User: What chemical problem does this site on a DinB family protein pose for a binder?

Reply: The site is mostly helical and mixes greasy side chains with glutamines and charged groups. A binder has to cover the nonpolar patches while giving the polar groups partners to replace water. Every structure and binding verdict here comes from computation, with no measurement behind it.

User: These are the sequences.

Target: MLSTIEGLVRHKAWANTRLLHAIQQHPAAAEDVELRKMLHHILVSNRFWLLTILGRNFVREDEMQIPSDLATIIERFNEIEHLESEWLSKAELSDLDCTLETRSSRLGIDVSVQQAILQICMHTQGHRAQCATRLRALGGTPPGTDYVLWIKEPRS

Starting 76-residue minibinder: SNVDAHEWLADADEEGRILRLYILSSLAASLIQEGEGEDFDFSEPALSEEPPDAFVDKLQGHPEFQKKMRDFLASQ

In silico complex, binder last:
Amino acid sequence: MLSTIEGLVRHKAWANTRLLHAIQQHPAAAEDVELRKMLHHILVSNRFWLLTILGRNFVREDEMQIPSDLATIIERFNEIEHLESEWLSKAELSDLDCTLETRSSRLGIDVSVQQAILQICMHTQGHRAQCATRLRALGGTPPGTDYVLWIKEPRS
Amino acid sequence: SNVDAHEWLADADEEGRILRLYILSSLAASLIQEGEGEDFDFSEPALSEEPPDAFVDKLQGHPEFQKKMRDFLASQ
Repeated sequence: MLSTIEGLVRHKAWANTRLLHAIQQHPAAAEDVELRKMLHHILVSNRFWLLTILGRNFVREDEMQIPSDLATIIERFNEIEHLESEWLSKAELSDLDCTLETRSSRLGIDVSVQQAILQICMHTQGHRAQCATRLRALGGTPPGTDYVLWIKEPRS
Repeated sequence: SNVDAHEWLADADEEGRILRLYILSSLAASLIQEGEGEDFDFSEPALSEEPPDAFVDKLQGHPEFQKKMRDFLASQ
């Protein structure tokens, strides 16, 4: 189970890096306020679950502030991915089954660490695809980020 | 031949089902990126203890699903 979860998290990081690079290379997209809001939504959702897993406070007022440029967005994705990589390096199989002390008001249920990580990875994948569509609408070229591309790509 | 995504998910153990669900969500994301997508709920399947029937039904009902699923399986 840990290797599968690690694979999902590493694919998420790889796919995010490819999309952010493509946005950087297209000035209209790099400056687009709507795309920045969409990327920020990914950040906030990822941080909510990640900080809950880490037992840290999620301060909604601070998190709701949309960064003013793409460079700050990229920096925050790097911070998230670093924290996820550090957590994975110390995680044990039993940690995945732990119930998080949070309640999604929409779901009304307790969530396991494994479910929260799957939620992070699937939610990001869906919104990343929407960001790629916006990039195309702005004249950019969305990269391939399919899971099958990642499992076949050399990692060194 | 057509692939039944519900049977494909059910054929795996718990760990395999998580991976296969993520692969199905990757196919859904691909449809969105190509401008062929619908409004998928990527959160419900991850947070529910129930089978992700609504997500899978919506994805499997898409005209391009069988092509994408067969292309994926052929790449294995």

The first design changes the binder by S30→R/E44→N/G61→A. What happens?

Reply: S30, on helix 2, only grazes target D146, while loop residue E44 and helix 3 residue G61 have no lasting contact. The design comes out ahead in the prediction and becomes the current lead. R30 forms a salt bridge with D146, and N44 hydrogen-bonds to target Q115 and Q119 while resting against L118. Either could explain the gain; A61 makes no steady contact.

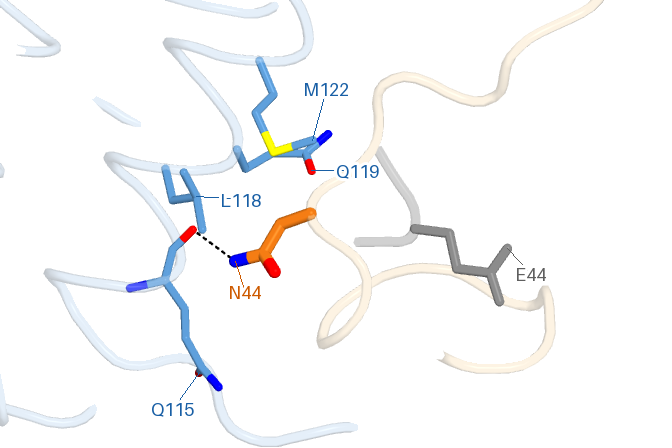
E44→N beside Q115, L118, Q119 and M122, with the old side chain gray, the new one orange and target residues blue. In every panel, a dashed line is a polar contact in that particular model; a bond that most other predictions lack is treated as absent in the text.

User: What about E15→D/S75→R?

Reply: E15, on helix 2, lies against target M1 and T4 and hydrogen-bonds to both; S75, on helix 4, brushes target V148 and K152. This pair is predicted to destabilize the complex. D15 keeps the hydrogen bonds but loses the packing against T4, and R75 meets K152. Shorter reach or neighboring positive charges may be responsible.

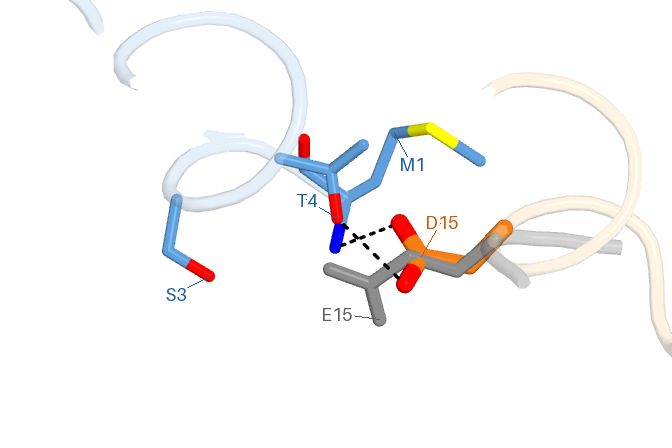
E15→D near target M1, S3 and T4.

User: And Y22→H/S25→F, both on helix 2?

Reply: Y22 nestles among target L8, H11, C121, M122, Q125 and Y147, hydrogen-bonding to H11, and S25 bonds to Q125. The design is far less likely to bind, by the model. H22 loses H11, C121 and M122, while F25 trades its hydrogen bond for contact with M122. Histidine probably underfills the pocket, though either change could be costly.

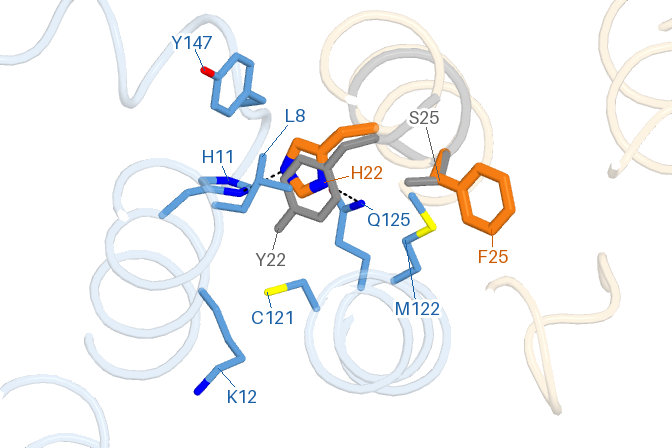
Y22→H/S25→F among target L8, H11, C121, M122, Q125 and Y147.

User: How does I18→V/L21→F/E49→Y do?

Reply: On helix 2, I18 touches target M1, Q114 and L118, and L21 touches M122; loop residue E49 skims target R106. The result falls behind in the prediction. V18 no longer reaches Q114, F21 still meets M122, and Y49 settles against Q114 and Q115. The added rings may not compensate for the smaller valine.

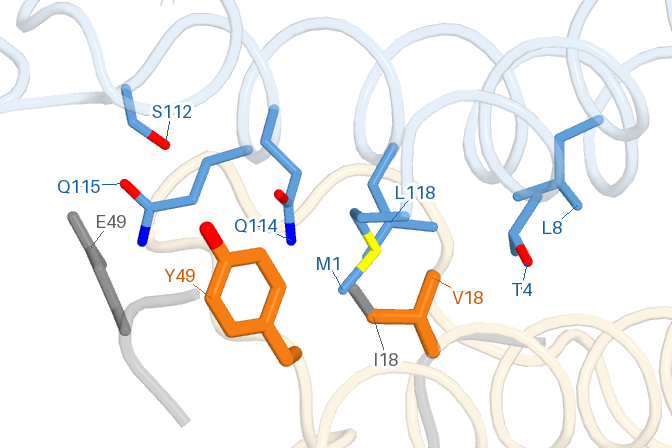
I18→V/E49→Y near target M1, Q114, Q115 and L118.

User: Take I18→A/L21→S/L47→M.

Reply: Besides that helix 2 pair, this alters loop residue L47, which rests against target I109, V111 and Q119. The changes are predicted to destabilize the complex greatly. A18 and S21 hardly reach the target, and M47 shifts to M122. Lost nonpolar cover is the likely cause.

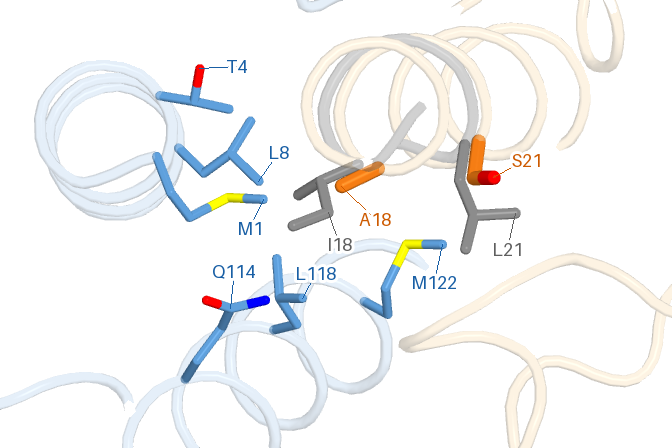
I18→A/L21→S near target M1, Q114, L118 and M122.

User: What does V3→I/N44→D do?

Reply: V3, near the binder's N terminus, has no stable contact, whereas N44 bonds to target Q115 and Q119. By the model, the design is less likely to bind. I3 remains uninvolved, and D44 loses the asparagine's contacts. That points to position 44: aspartate is similar in shape, but is charged and lacks the amide's hydrogen-bond donor.

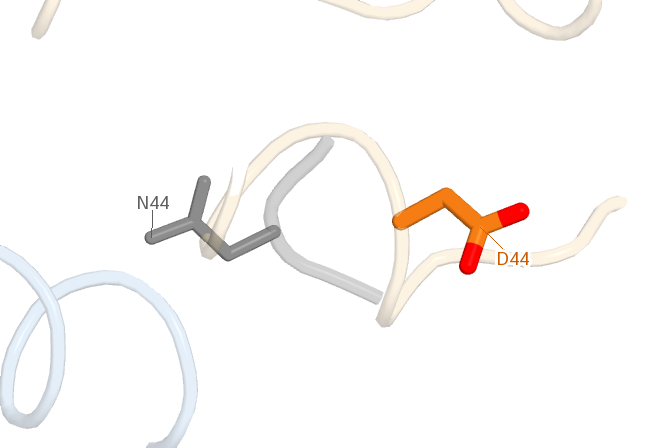
N44→D, with no target residue close enough to be drawn.

User: And S25→Y/F42→T/N44→Q?

Reply: S25 bonds to target Q125, and N44 to Q115 and Q119. Loop residue F42 lies over target G126 and makes a backbone bond with H123. The prediction puts this design far behind. Y25 meets M122 instead, T42 bonds to Q130, and Q44 only grazes target H41. The loop seems to lose its seat, although the bulk at 25 may also hurt.

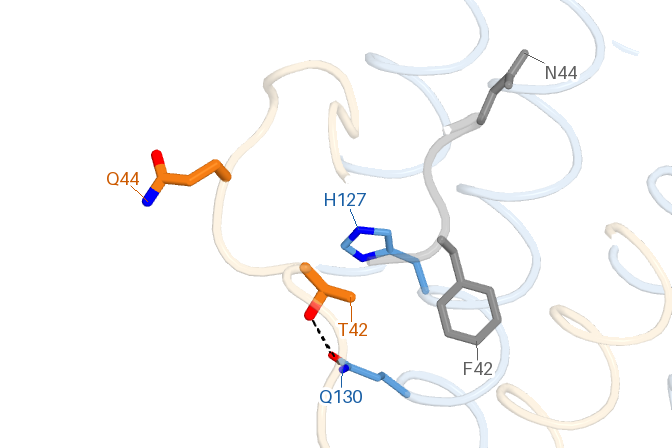
F42→T/N44→Q with target H127 and Q130.

User: How about F42→N/N44→T?

Reply: F42 holds target H123 and G126, while N44 spans Q115, L118 and Q119. Replacing them is predicted to destabilize the complex. N42 stays over G126 without the H123 bond. T44 contacts L118, Q119 and M122 but loses the bond to Q115's backbone, so specific bonds may matter more than general contact.

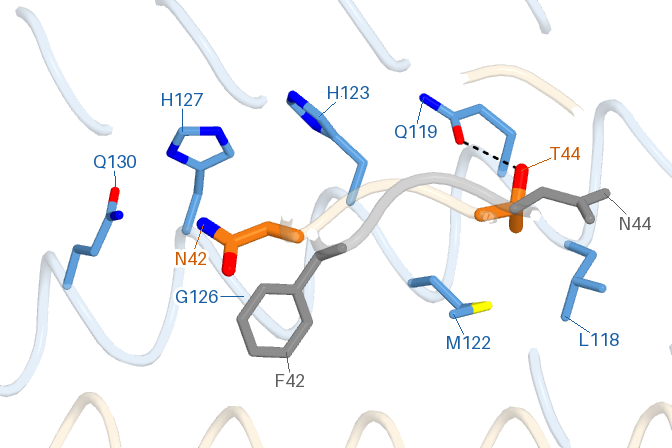
F42→N/N44→T beside target L118, Q119, M122, H123 and G126.

User: What comes of E14→A/F42→Y?

Reply: E14, on helix 2, leans against target M1, and F42 meets H123 and G126. This design comes out behind in the prediction. A14 scarcely reaches M1, and Y42 touches M122 and G126 but lacks the H123 bond. Either loss could account for it.

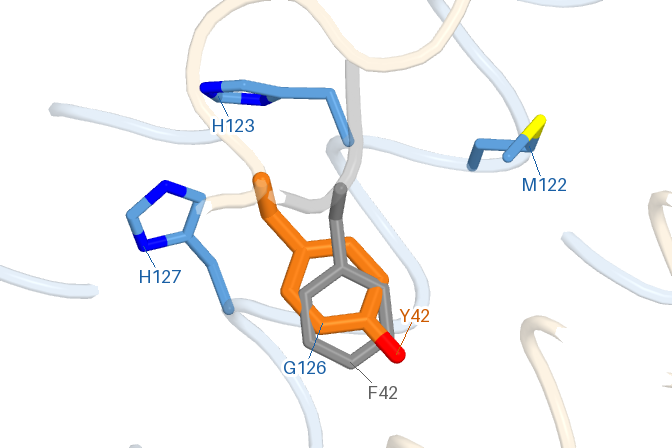
F42→Y near target M122, H123, G126 and H127.

User: Consider E15→F/Q33→R/L47→K.

Reply: E15 bonds to target M1 and T4, Q33 on helix 2 touches target A129 and A132, and L47 covers I109, V111 and Q119. Binding becomes much less likely, by the model. R33 gains a salt bridge with D146, but F15 forfeits the hydrogen bonds, and K47 leaves the leucine's patch. Those losses probably outweigh the bridge.

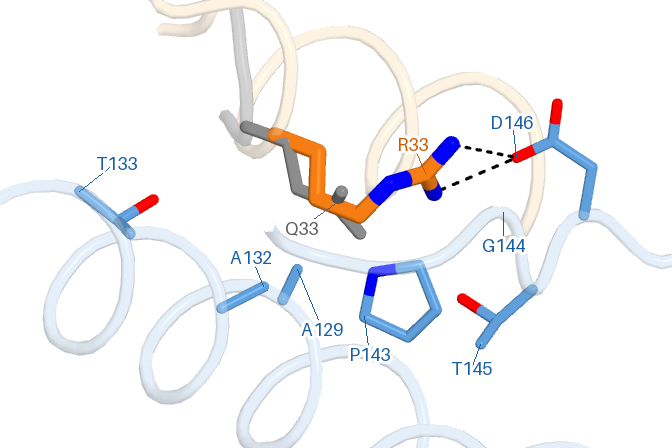
Q33→R near target A129, A132, T133 and D146.

User: And E14→K/I32→A?

Reply: E14 rests against target M1, and I32, on helix 2, against A129. The pair is predicted to destabilize the complex severely. Both replacements have only glancing contact, and binder Y22 loses its backbone bond to target Q125. Helix 2 may be loosened at both ends of its contact face.

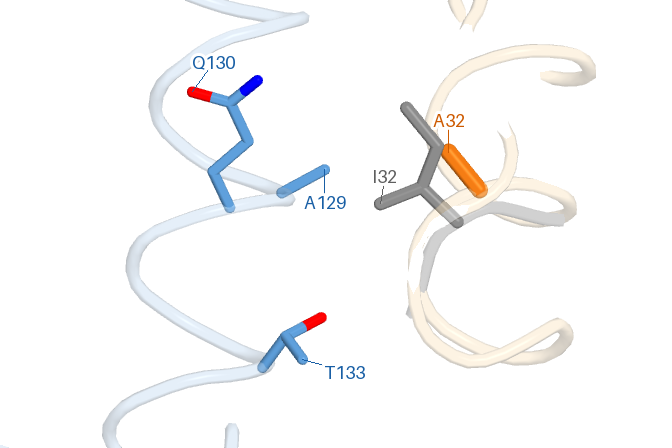
I32→A near target A129, Q130 and T133.

User: What of L21→I/R30→Y?

Reply: L21 touches target M122, and R30 pairs with D146. The design lands far behind in the prediction. I21 keeps M122, but Y30 finds no steady partner, and binder Y22 again loses its bond to Q125. The missing D146 bridge is a plausible cause, despite a new one between binder E34 and target R136; isoleucine's branching may also matter.

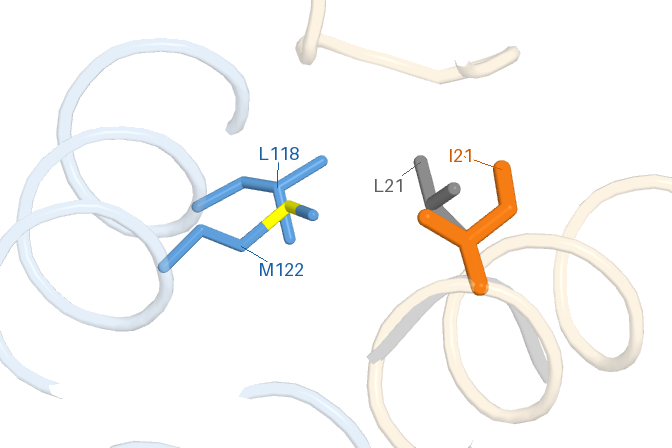
L21→I beside target L118 and M122.

User: How does S26→H/L47→V fare?

Reply: S26, on helix 2, bonds to the backbone of target Y147, and L47 covers I109, V111 and Q119. The model rates this design less likely to bind. H26 touches D146 but gives up that bond, and V47 falls short of I109. Serine's compactness and leucine's reach may both count.

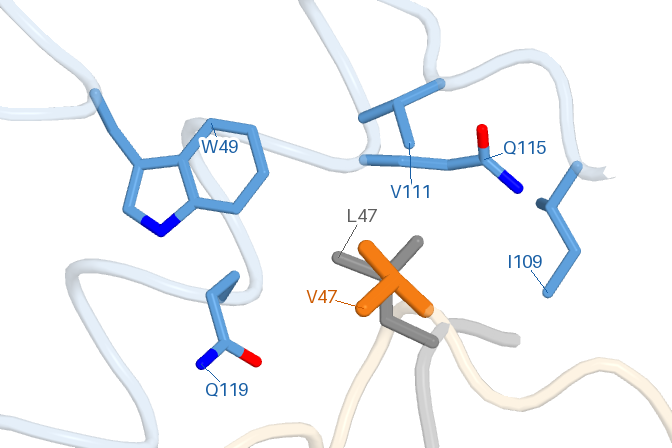
L47→V among target W49, I109, V111, Q115 and Q119.

User: And S43→V/P51→N?

Reply: Both are loop positions: S43 brushes target Q119 and M122, and P51 has no lasting contact. The changes are predicted to stabilize the complex, making this design the current lead. Neither new residue adds contact. Elsewhere, binder L21 shifts from target M122 to L118, and binder E14 bonds to Q114 while nearing the like-charged D97. The contacts don't clearly explain the gain; loop shape may contribute.

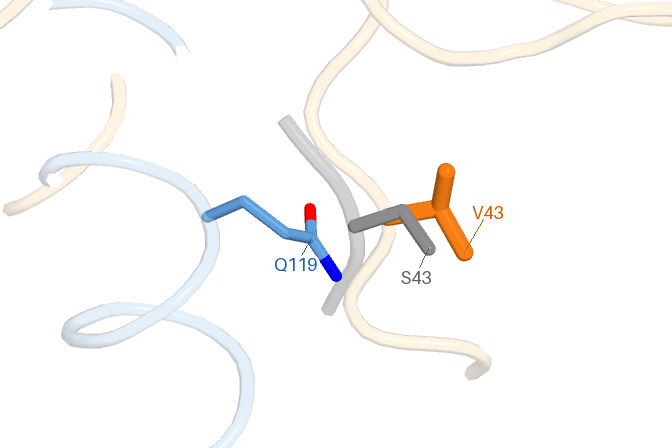
S43→V beside target Q119.

User: What happens with E49→L/F55→T?

Reply: In the current lead, binder E49 lies against target L107 and I109, and F55, on helix 3, against M122. This design comes out behind in the prediction. L49 moves to R106 and L107, and T55 has no steady contact. Removing the ring from M122 may be the cost, though neither change is isolated.

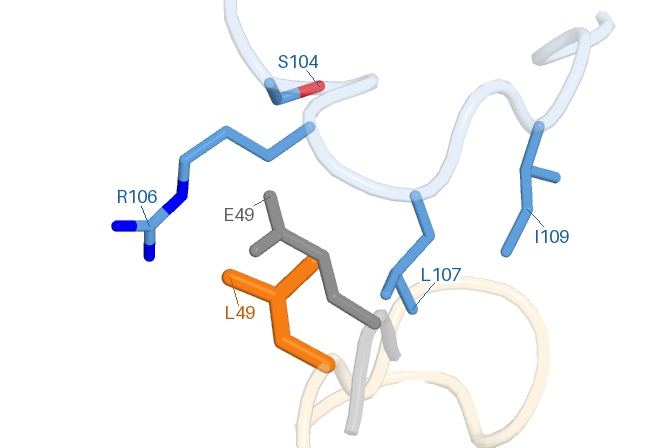
E49→L near target S104, R106, L107 and I109.

User: And I18→V/N44→S/L47→E?

Reply: I18 touches target M1, Q114 and L118, N44 bonds to Q115 and Q119, and L47 now meets target W49, V111, Q115 and Q119. Together the changes are predicted to destabilize the complex. V18 loses Q114, S44 loses Q115, and E47 loses V111 and Q115. Shorter side chains and a charge on a greasy patch probably share the blame.

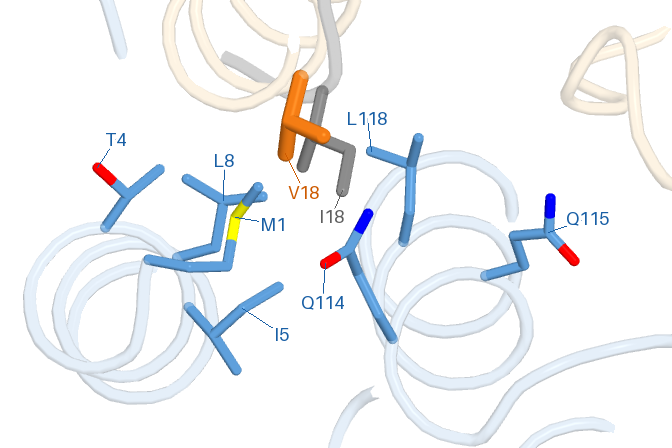
I18→V near target M1, Q114 and L118.

User: Which design is best overall?

Reply: The one carrying S30→R/S43→V/E44→N/P51→N/G61→A. It is far more likely to bind than the start, by the model, and its predicted interface is confident.

Its sequence: SNVDAHEWLADADEEGRILRLYILSSLAARLIQEGEGEDFDFVNPALSEENPDAFVDKLQAHPEFQKKMRDFLASQ

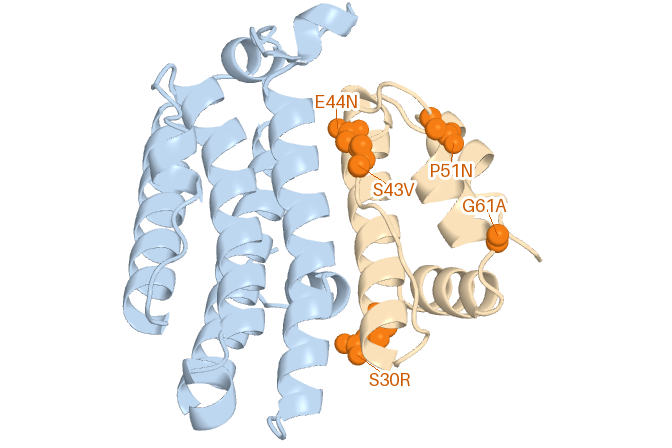
The final complex, with the target pale blue, the binder pale orange and side chains that differ from the start as orange spheres.

User: So what does this target want from a binder?

Reply: Changes came in groups, so each position's role is inferred. On binder helix 2, the predictions favor tyrosine at 22 filling the pocket by target H11, and sizeable aliphatic residues at 18, 21 and 32. They favor glutamate at 15 for target M1 and T4, small serines at 25 and 26 for Q125 and the Y147 backbone, and arginine at 30 for D146.

Beyond that helix, they favor asparagine at 44 bonding to target Q115 and Q119, leucine at 47 against V111, and phenylalanines at 42 and 55 around M122. They argue against trimming the nonpolar side chains, putting rings in place of those serines, or adding charge at 44 or 47. Even close substitutes for binder N44 appear only in designs that fall behind in the prediction.